Interviewer: How can a small helical binder cover a site where aromatic and methionine side chains, which favor burial, lie among lysines and loop backbones that need water or polar partners? The site belongs to a sulfotransferase domain-containing protein from Rhipicephalinae ticks.

The target sequence is: MDTHAYRDVGGVWMHKFFHEDNIRASMQFLPRPDDVIVATFPKCGTKWMQYIVCSILTSGTPPSSPAEFMLASPYLEMMGIDAAQRTPKPLALMTHLPFDKLTFSEQAKYIYVARNPYDCCLSFYYFAKGLTPKACEDVSFEKFLQMFLKGKTFYGDYFDHLLSWYNRRHLSNLLFLTYEDLKKDTRSSVLRVADFLGTQHGQLLKSNEEDVFES

The starting minibinder, 67 residues long, is: MTIEEKKEILHQRSIKKFLKEAGIEKDNEDDPKTDFVYFQAMMFLEYVNFWLENGLMTFEQILKSLQ

A model of the two together, with the target as the first chain:
């Protein structure tokens, strides 16, 4: 990965293929009441949590295809805030911004998923390799690991990102989870998410939960 | 066919789909527009693979949706 392909956008280290206007608009976006924000560093279980949230909010009938799912839970820095403002509004919004770089709303709900840095880095490495269109040279994992540890992959330093959210885990509208706990005890984690989103969601889960858990 | 072989087919189909929708006929690594399209295709592919891995759609259903 070529570091010349990166630059700082609003204090976040980003690849030039990101549209700067989308990144800056995502930083300034004020979530509406009842918006649900799923936040992670890249490769920390984002899709799984997005699916869980969508399943809970639809009482077990999440979007039926990947294309419909991307529209129901848009990735703000890639798709832009226009995707968040469509009618009907999305079930969830997804961001990879660190906490200090987004506009926080006390009326929205945030779910952060952390993943151990070794598994995160490995998953990130394989994602990044898929971005190279038919390059003759593969970036070695060793080179990628050095970039990751130096905070020179997109979204910057993993540990700073994690701490920006972790230090706010006391907020009543923030739920902090780990990918490892979600994997170890999926039922318990899904019930925590459902109760966090609203007590009625927790009460409805017994019949619908198996569709989500069996995923 | 193995799940890894299925994923590779879906990878190439996703790239082809997104390049076509963006009006890109030649794979030009030096073009930032092409790089963004590859990023979009990779993000979509992650959702596709999630659906495949968890049995939410069959490989054949996913292939048909990429037409």
């Amino acid at each position: 990965m070529d570091t010349h392909a990166y630059r700082d956008v609003g204090g976040v280290w980003m690849h030039k293929f990101f549209h700067e206007d989308n990144i800056r608009a995502s930083m300034q976006f004020l979530p509406r009441p009842d918006d649900v924000i799923v936040a992670t560093f890249p490769k920390c279980g984002t899709k799984w949590m997005q699916y869980i949230v969508c399943s809970i909010l639809t009482s077990g009938t999440p979007p039926s295809s990947p294309a419909e799912f991307m529209l129901a839970s848009p990735y703000l820095e890639m798709m832009g805030i226009d995707a968040a403002q469509r009618t009907p509004k999305p079930l969830a919004l997804m961001t990879h911004l660190p906490f200090d770089k987004l506009t926080f709303s006390e009326q929205a709900k945030y779910i952060y998923v952390a993943r151990n840095p070794y598994d995160c880095c490995l998953s990130f490495y394989y994602f990044a390799k898929g971005l190279t269109p038919k390059a003759c040279e593969d970036v070695s994992f060793e080179k990628f690991l050095q970039m990751f540890l130096k905070g020179k992959t997109f979204y910057g330093d993993y540990f700073d990102h994690l701490l920006s959210w972790y230090n706010r885990r006391h907020l009543s509208n923030l739920l902090f989870l780990t990918y490892e706990d979600l994997k170890k005890d999926t039922r318990s984690s899904v019930l925590r998410v459902a109760d966090f989103l609203g007590t009625q969601h927790g009460q409805l889960l017994k019949s619908n939960e198996e569709d989500v858990f069996e995923s | 066919m193995t799940i890894e072989e299925k994923k590779e087919i879906l990878h190439q189909r996703s790239i082809k789909k997104f390049l076509k929708e963006a009006g890109i006929e030649k794979d030009n690594e030096d073009d930032p527009k092409t790089d963004f399209v590859y990023f979009q295709a990779m993000m979509f592919l992650e959702y596709v693979n999630f659906w495949l891995e968890n049995g939410l759609m069959t490989f054949e259903q996913i292939l048909k949706s990429l037409q």

Designer: Every structure and binding outcome here comes from computation, not measurement.

Interviewer: What does Y38M do on the binder's second helix?

Designer: It is predicted to be tolerated. Binder Tyr38 rests against target Pro133, whereas methionine only grazes target Leu131, so the ring's contact seems dispensable. The start remains the working design.

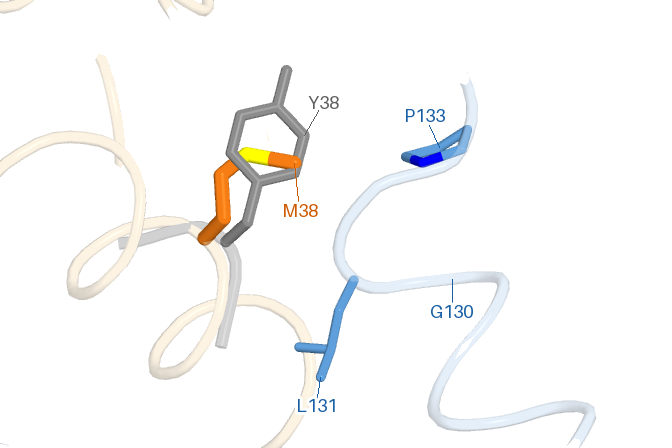
Y38M, with the old side chain gray, the new one orange, and target Gly130, Leu131 and Pro133 blue. Throughout, dashed lines are the polar contacts of just the one model drawn; the text follows the consensus of the predictions, so the two can differ.

Interviewer: And N54L, farther along that helix?

Designer: Predicted affinity falls. Binder Asn54 has no steady partner, and leucine scarcely reaches target Ser215. Although binder Phe50 gains target Phe69, the leucine probably adds hydrophobic surface with little to cover it.

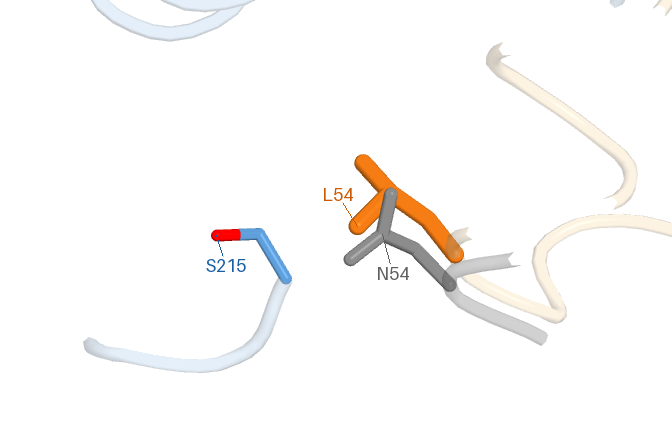
N54L beside target Ser215.

Interviewer: What about F44Y?

Designer: Predicted affinity holds level. Both rings meet target Pro66 and Met70, but tyrosine loses Ala67, and binder Phe36 loses target His19. The added hydroxyl finds no evident partner.

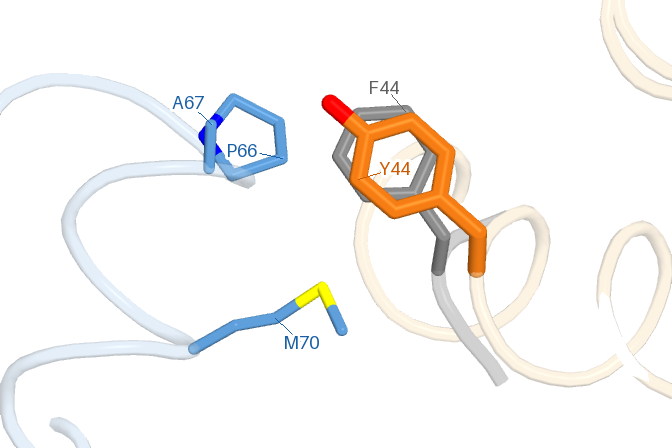
F44Y with target Pro66, Ala67 and Met70.

Interviewer: How does F39N/V48L/F50L fare?

Designer: It is predicted to be severely damaging. Originally, binder Phe39 nestles among target Phe17, Phe18, Met78, Phe127 and Leu131; binder Val48 meets target Pro66; and binder Phe50 meets target Lys47, Trp48 and Tyr51. The variant cannot be placed reliably. A polar asparagine in that hydrophobic pocket is a plausible cause, but the substitutions are not separated.

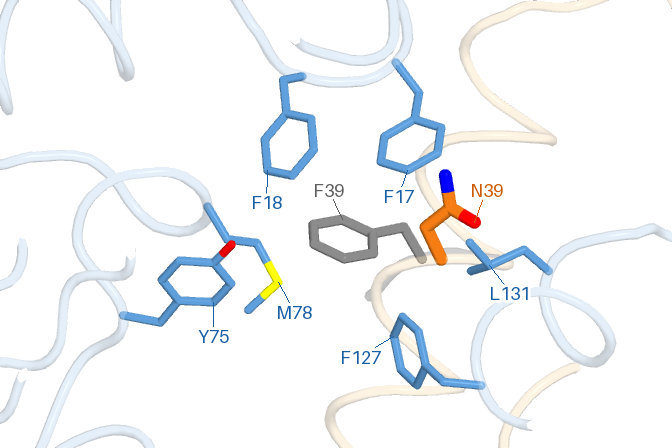
F39N, superimposed on the earlier pose, with target Phe17, Phe18, Met78 and Phe127.

Interviewer: What happens with Y47N?

Designer: Predicted affinity rises sharply, and this becomes the working design. On the second helix, binder Tyr47 touches target Lys47, Pro66, Phe69 and Met70 and hydrogen-bonds to Gln50. Asparagine gives up Met70 and Gln50 but hydrogen-bonds to target Lys47 and the Pro66 backbone. A compact amide apparently suits this partly polar spot better than a bulky ring.

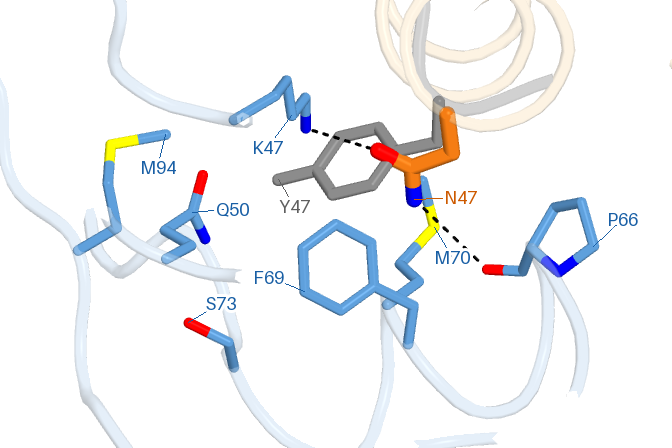
Y47N with target Lys47, Gln50, Pro66, Phe69 and Met70.

Interviewer: From there, what of F39Y/M43Y/M57H?

Designer: The modelled interface deteriorates. Binder Tyr39, Tyr43 and His57 add hydrogen bonds to target Tyr75, Gln50 and the Ser64 backbone, respectively. However, binder position 43 leaves target Phe127, and binder Asn47 loses its backbone bond. The new bonds may not repay those losses and the cost of burying polar groups.

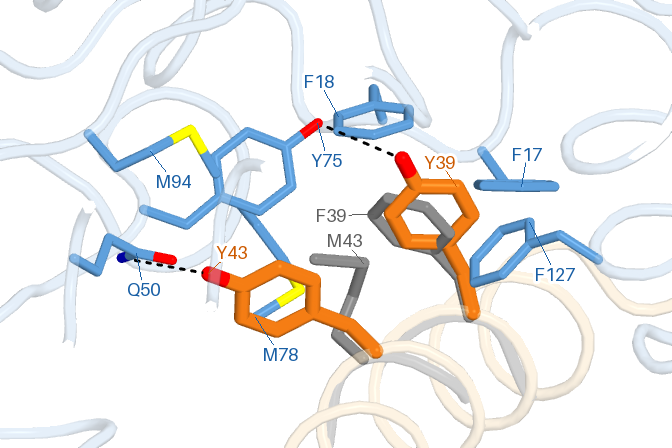
F39Y/M43Y with target Gln50, Tyr75, Met78 and Phe127.

Interviewer: And I15Y/D27W/E29D, in the first helix and following loop?

Designer: That is computed to be strongly unfavorable. Binder Ile15 and Glu29 lose faint contacts with target Gly130 and Lys134, while position 27 has no steady partner either way. Binder Phe39 also loses target Tyr75 and Phe127, suggesting a shifted fit, but the local contacts explain little of so large a drop.

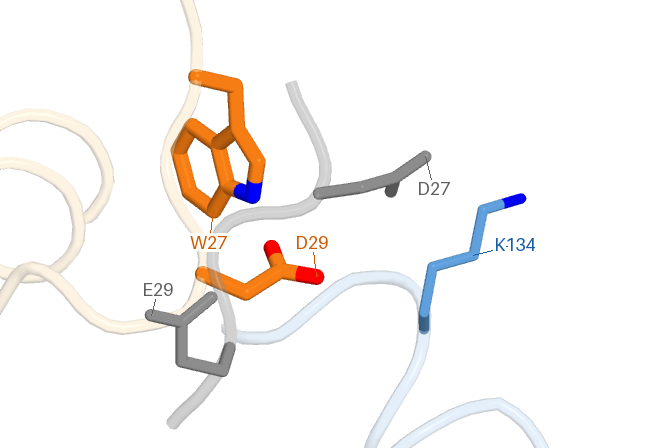
D27W/E29D with target Lys134.

Interviewer: What does D30E/Y38R/E46D do?

Designer: It is expected to hurt. Binder Arg38 gains a bond to the target Leu131 backbone, but binder Glu30 approaches the like-charged target Asp2. Binder Asp46 keeps the salt bridge to target Lys43 yet loses Lys47, and binder Phe44 leaves its patch. No single substitution can be blamed.

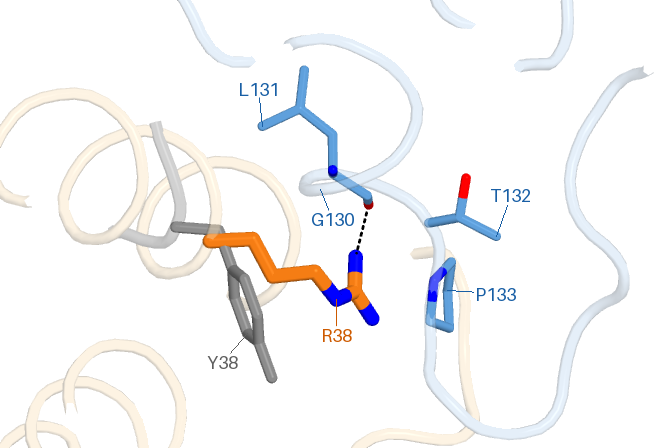
Y38R with target Gly130 through Pro133.

Interviewer: How about W51Y?

Designer: The modelled interface improves, so it is carried forward. Like tryptophan, the binder's tyrosine lies against target Tyr51, Ser65, Pro66 and Phe69, but its hydrogen bond goes to the backbone of target Pro63 instead of Ser64. The hydroxyl may reach this loop with better geometry while the ring preserves the packing.

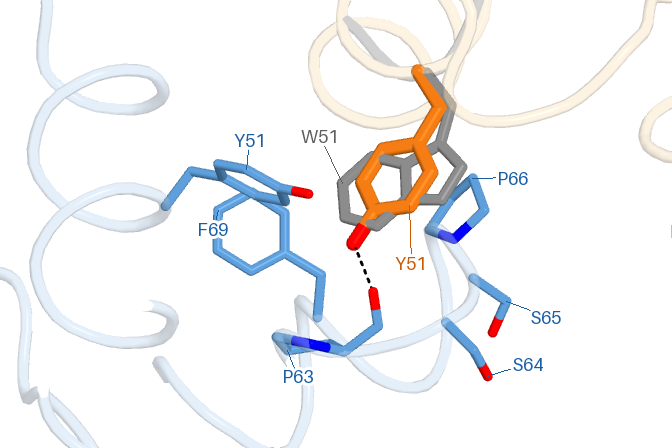
W51Y with target Tyr51, Pro63 through Pro66, and Phe69.

Interviewer: And F39I?

Designer: Predicted affinity falls. Isoleucine retains target Phe17, Phe18 and Leu131 but loses Tyr75, Met78 and Phe127. Being hydrophobic seems insufficient here: spanning the pocket probably takes the reach of the phenyl ring.

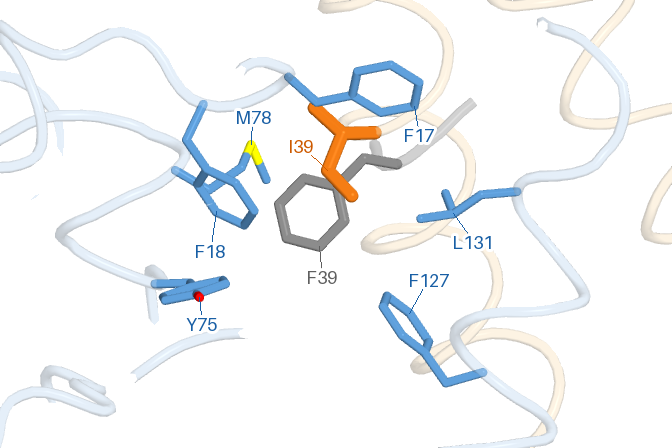
F39I with target Phe17, Phe18, Tyr75, Met78, Phe127 and Leu131.

Interviewer: What comes of H11K/D35L/Y38R?

Designer: It is predicted to be advantageous and becomes the working design. On the first helix, binder Lys11 reaches target Gly130, where histidine has no steady contact. Binder Leu35 keeps target Phe17 and adds Leu131 and Thr132. Binder Arg38 trades contact with target Thr132 and Pro133 for backbone bonds to Gly130 and Leu131, and binder Glu29 now bonds to the target Lys134 and Ala135 backbones. Together they seem to grip this stretch better, though Y38R also appears in an unfavorable combination.

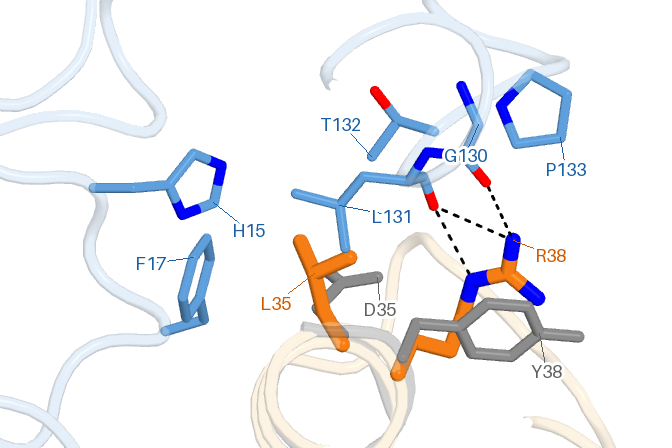
D35L/Y38R with target Phe17 and Gly130 through Pro133.

Interviewer: What about E29Q in the binder's loop?

Designer: Predicted affinity is essentially unchanged. Glutamine keeps the backbone bond to target Lys134, loses the one to Ala135, and exchanges Thr132 for Pro133. The negative charge appears unnecessary, but glutamate stays.

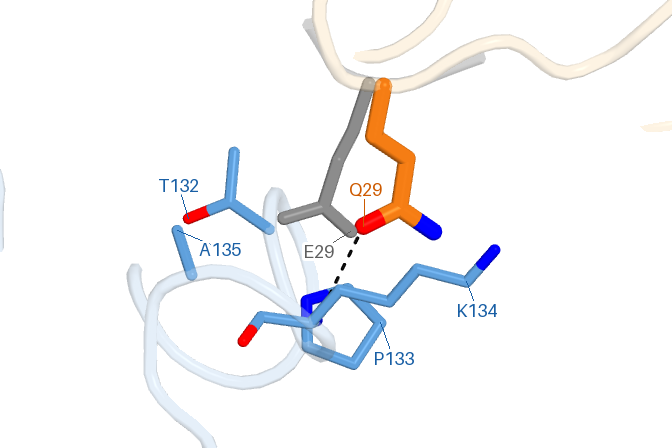
E29Q with target Thr132 through Ala135.

Interviewer: And F50W?

Designer: It is computed to be neutral. Either ring meets target Trp48 and Tyr51, so the extra bulk finds no new partner.

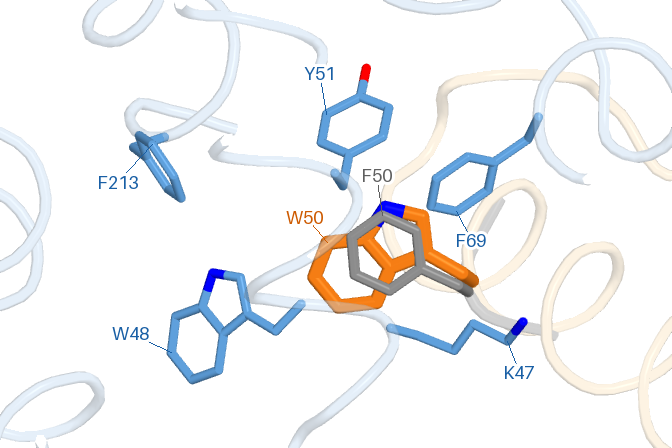
F50W with target Lys47, Trp48 and Tyr51.

Interviewer: How does L35S/R38I/Y51N fare?

Designer: The combination is predicted to be damaging. Binder Ser35 retains only target Phe17, and binder Ile38 has no side-chain donor to replace arginine's bonds. Binder Asn51 merely brushes target Ser64 through Pro66, losing the ring's packing and the Pro63 bond. Each loss could contribute.

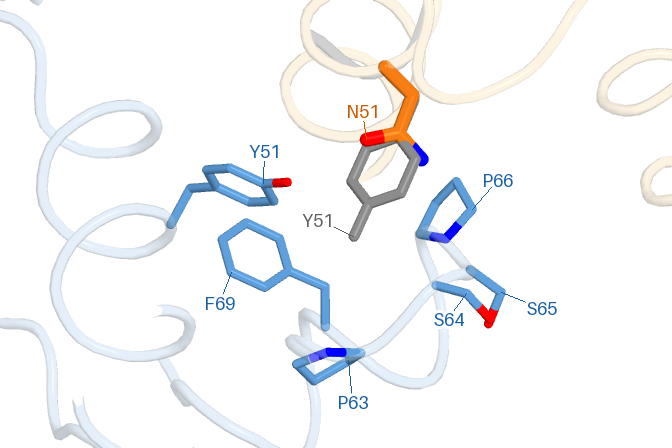
Y51N with target Tyr51, Pro63 through Pro66, and Phe69.

Interviewer: What does F50I do?

Designer: It is predicted to be tolerated, without gain. Isoleucine keeps target Trp48 and Tyr51 and adds Lys47, although some contacts elsewhere lapse. This patch seems to accept varied hydrophobic shapes, and phenylalanine stays.

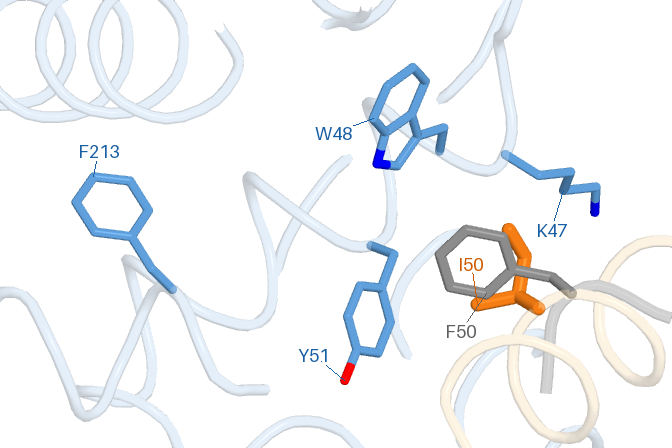
F50I with target Lys47, Trp48, Tyr51 and Phe213.

Interviewer: And K11R/E29D/F59K?

Designer: The modelled interface deteriorates. Binder Arg11 still meets target Gly130, and binder position 59 has no steady partner before or after. The shorter binder Asp29 keeps the bond to target Lys134 but loses Thr132 and Ala135, while binder Leu35 loses target Leu131. Reduced reach may matter, though E29D is never tested alone.

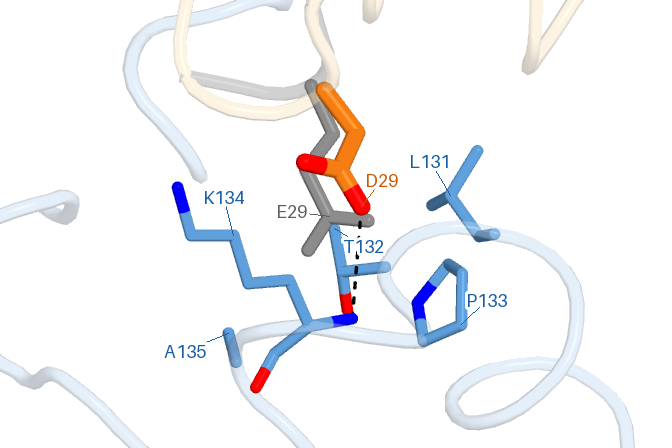
E29D with target Leu131 through Ala135.

Interviewer: Which design comes out best overall?

Designer: The one carrying H11K/D35L/Y38R/Y47N/W51Y. Its interface is confidently modelled, and its predicted affinity is far above the start's.

Its sequence is: MTIEEKKEILKQRSIKKFLKEAGIEKDNEDDPKTLFVRFQAMMFLENVNFYLENGLMTFEQILKSLQ

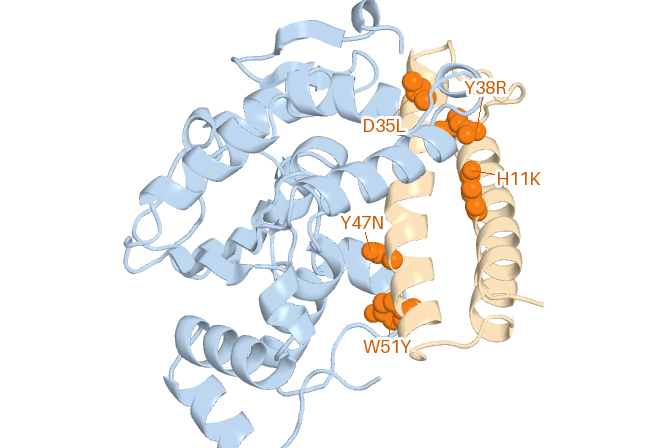
The final complex, with the target pale blue, the binder pale orange, and side chains differing from the start as orange spheres.

Interviewer: So what does this target want from a binder?

Designer: The predictions favor a helix with a hydrophobic face and well-placed polar groups. Binder Phe39 fills the aromatic pocket, flanked by Phe36, Met42, Met43 and Phe44, while binder Glu46 pairs with target Lys43. The clearest preferences are a small amide at binder position 47 and tyrosine at 51, both bonding to target backbone. Binder Lys11, Leu35 and Arg38 are favored as a group. Position 50 accepts phenylalanine, tryptophan or isoleucine, and position 29 glutamate or glutamine.

The predictions argue against shrinking binder Phe39 or placing leucine at 54. Less certainly, since these occur only in combinations, they disfavor tyrosines at 39 and 43, shorter acids at 29 and 46, and trimming the side chains at 35, 38 and 51.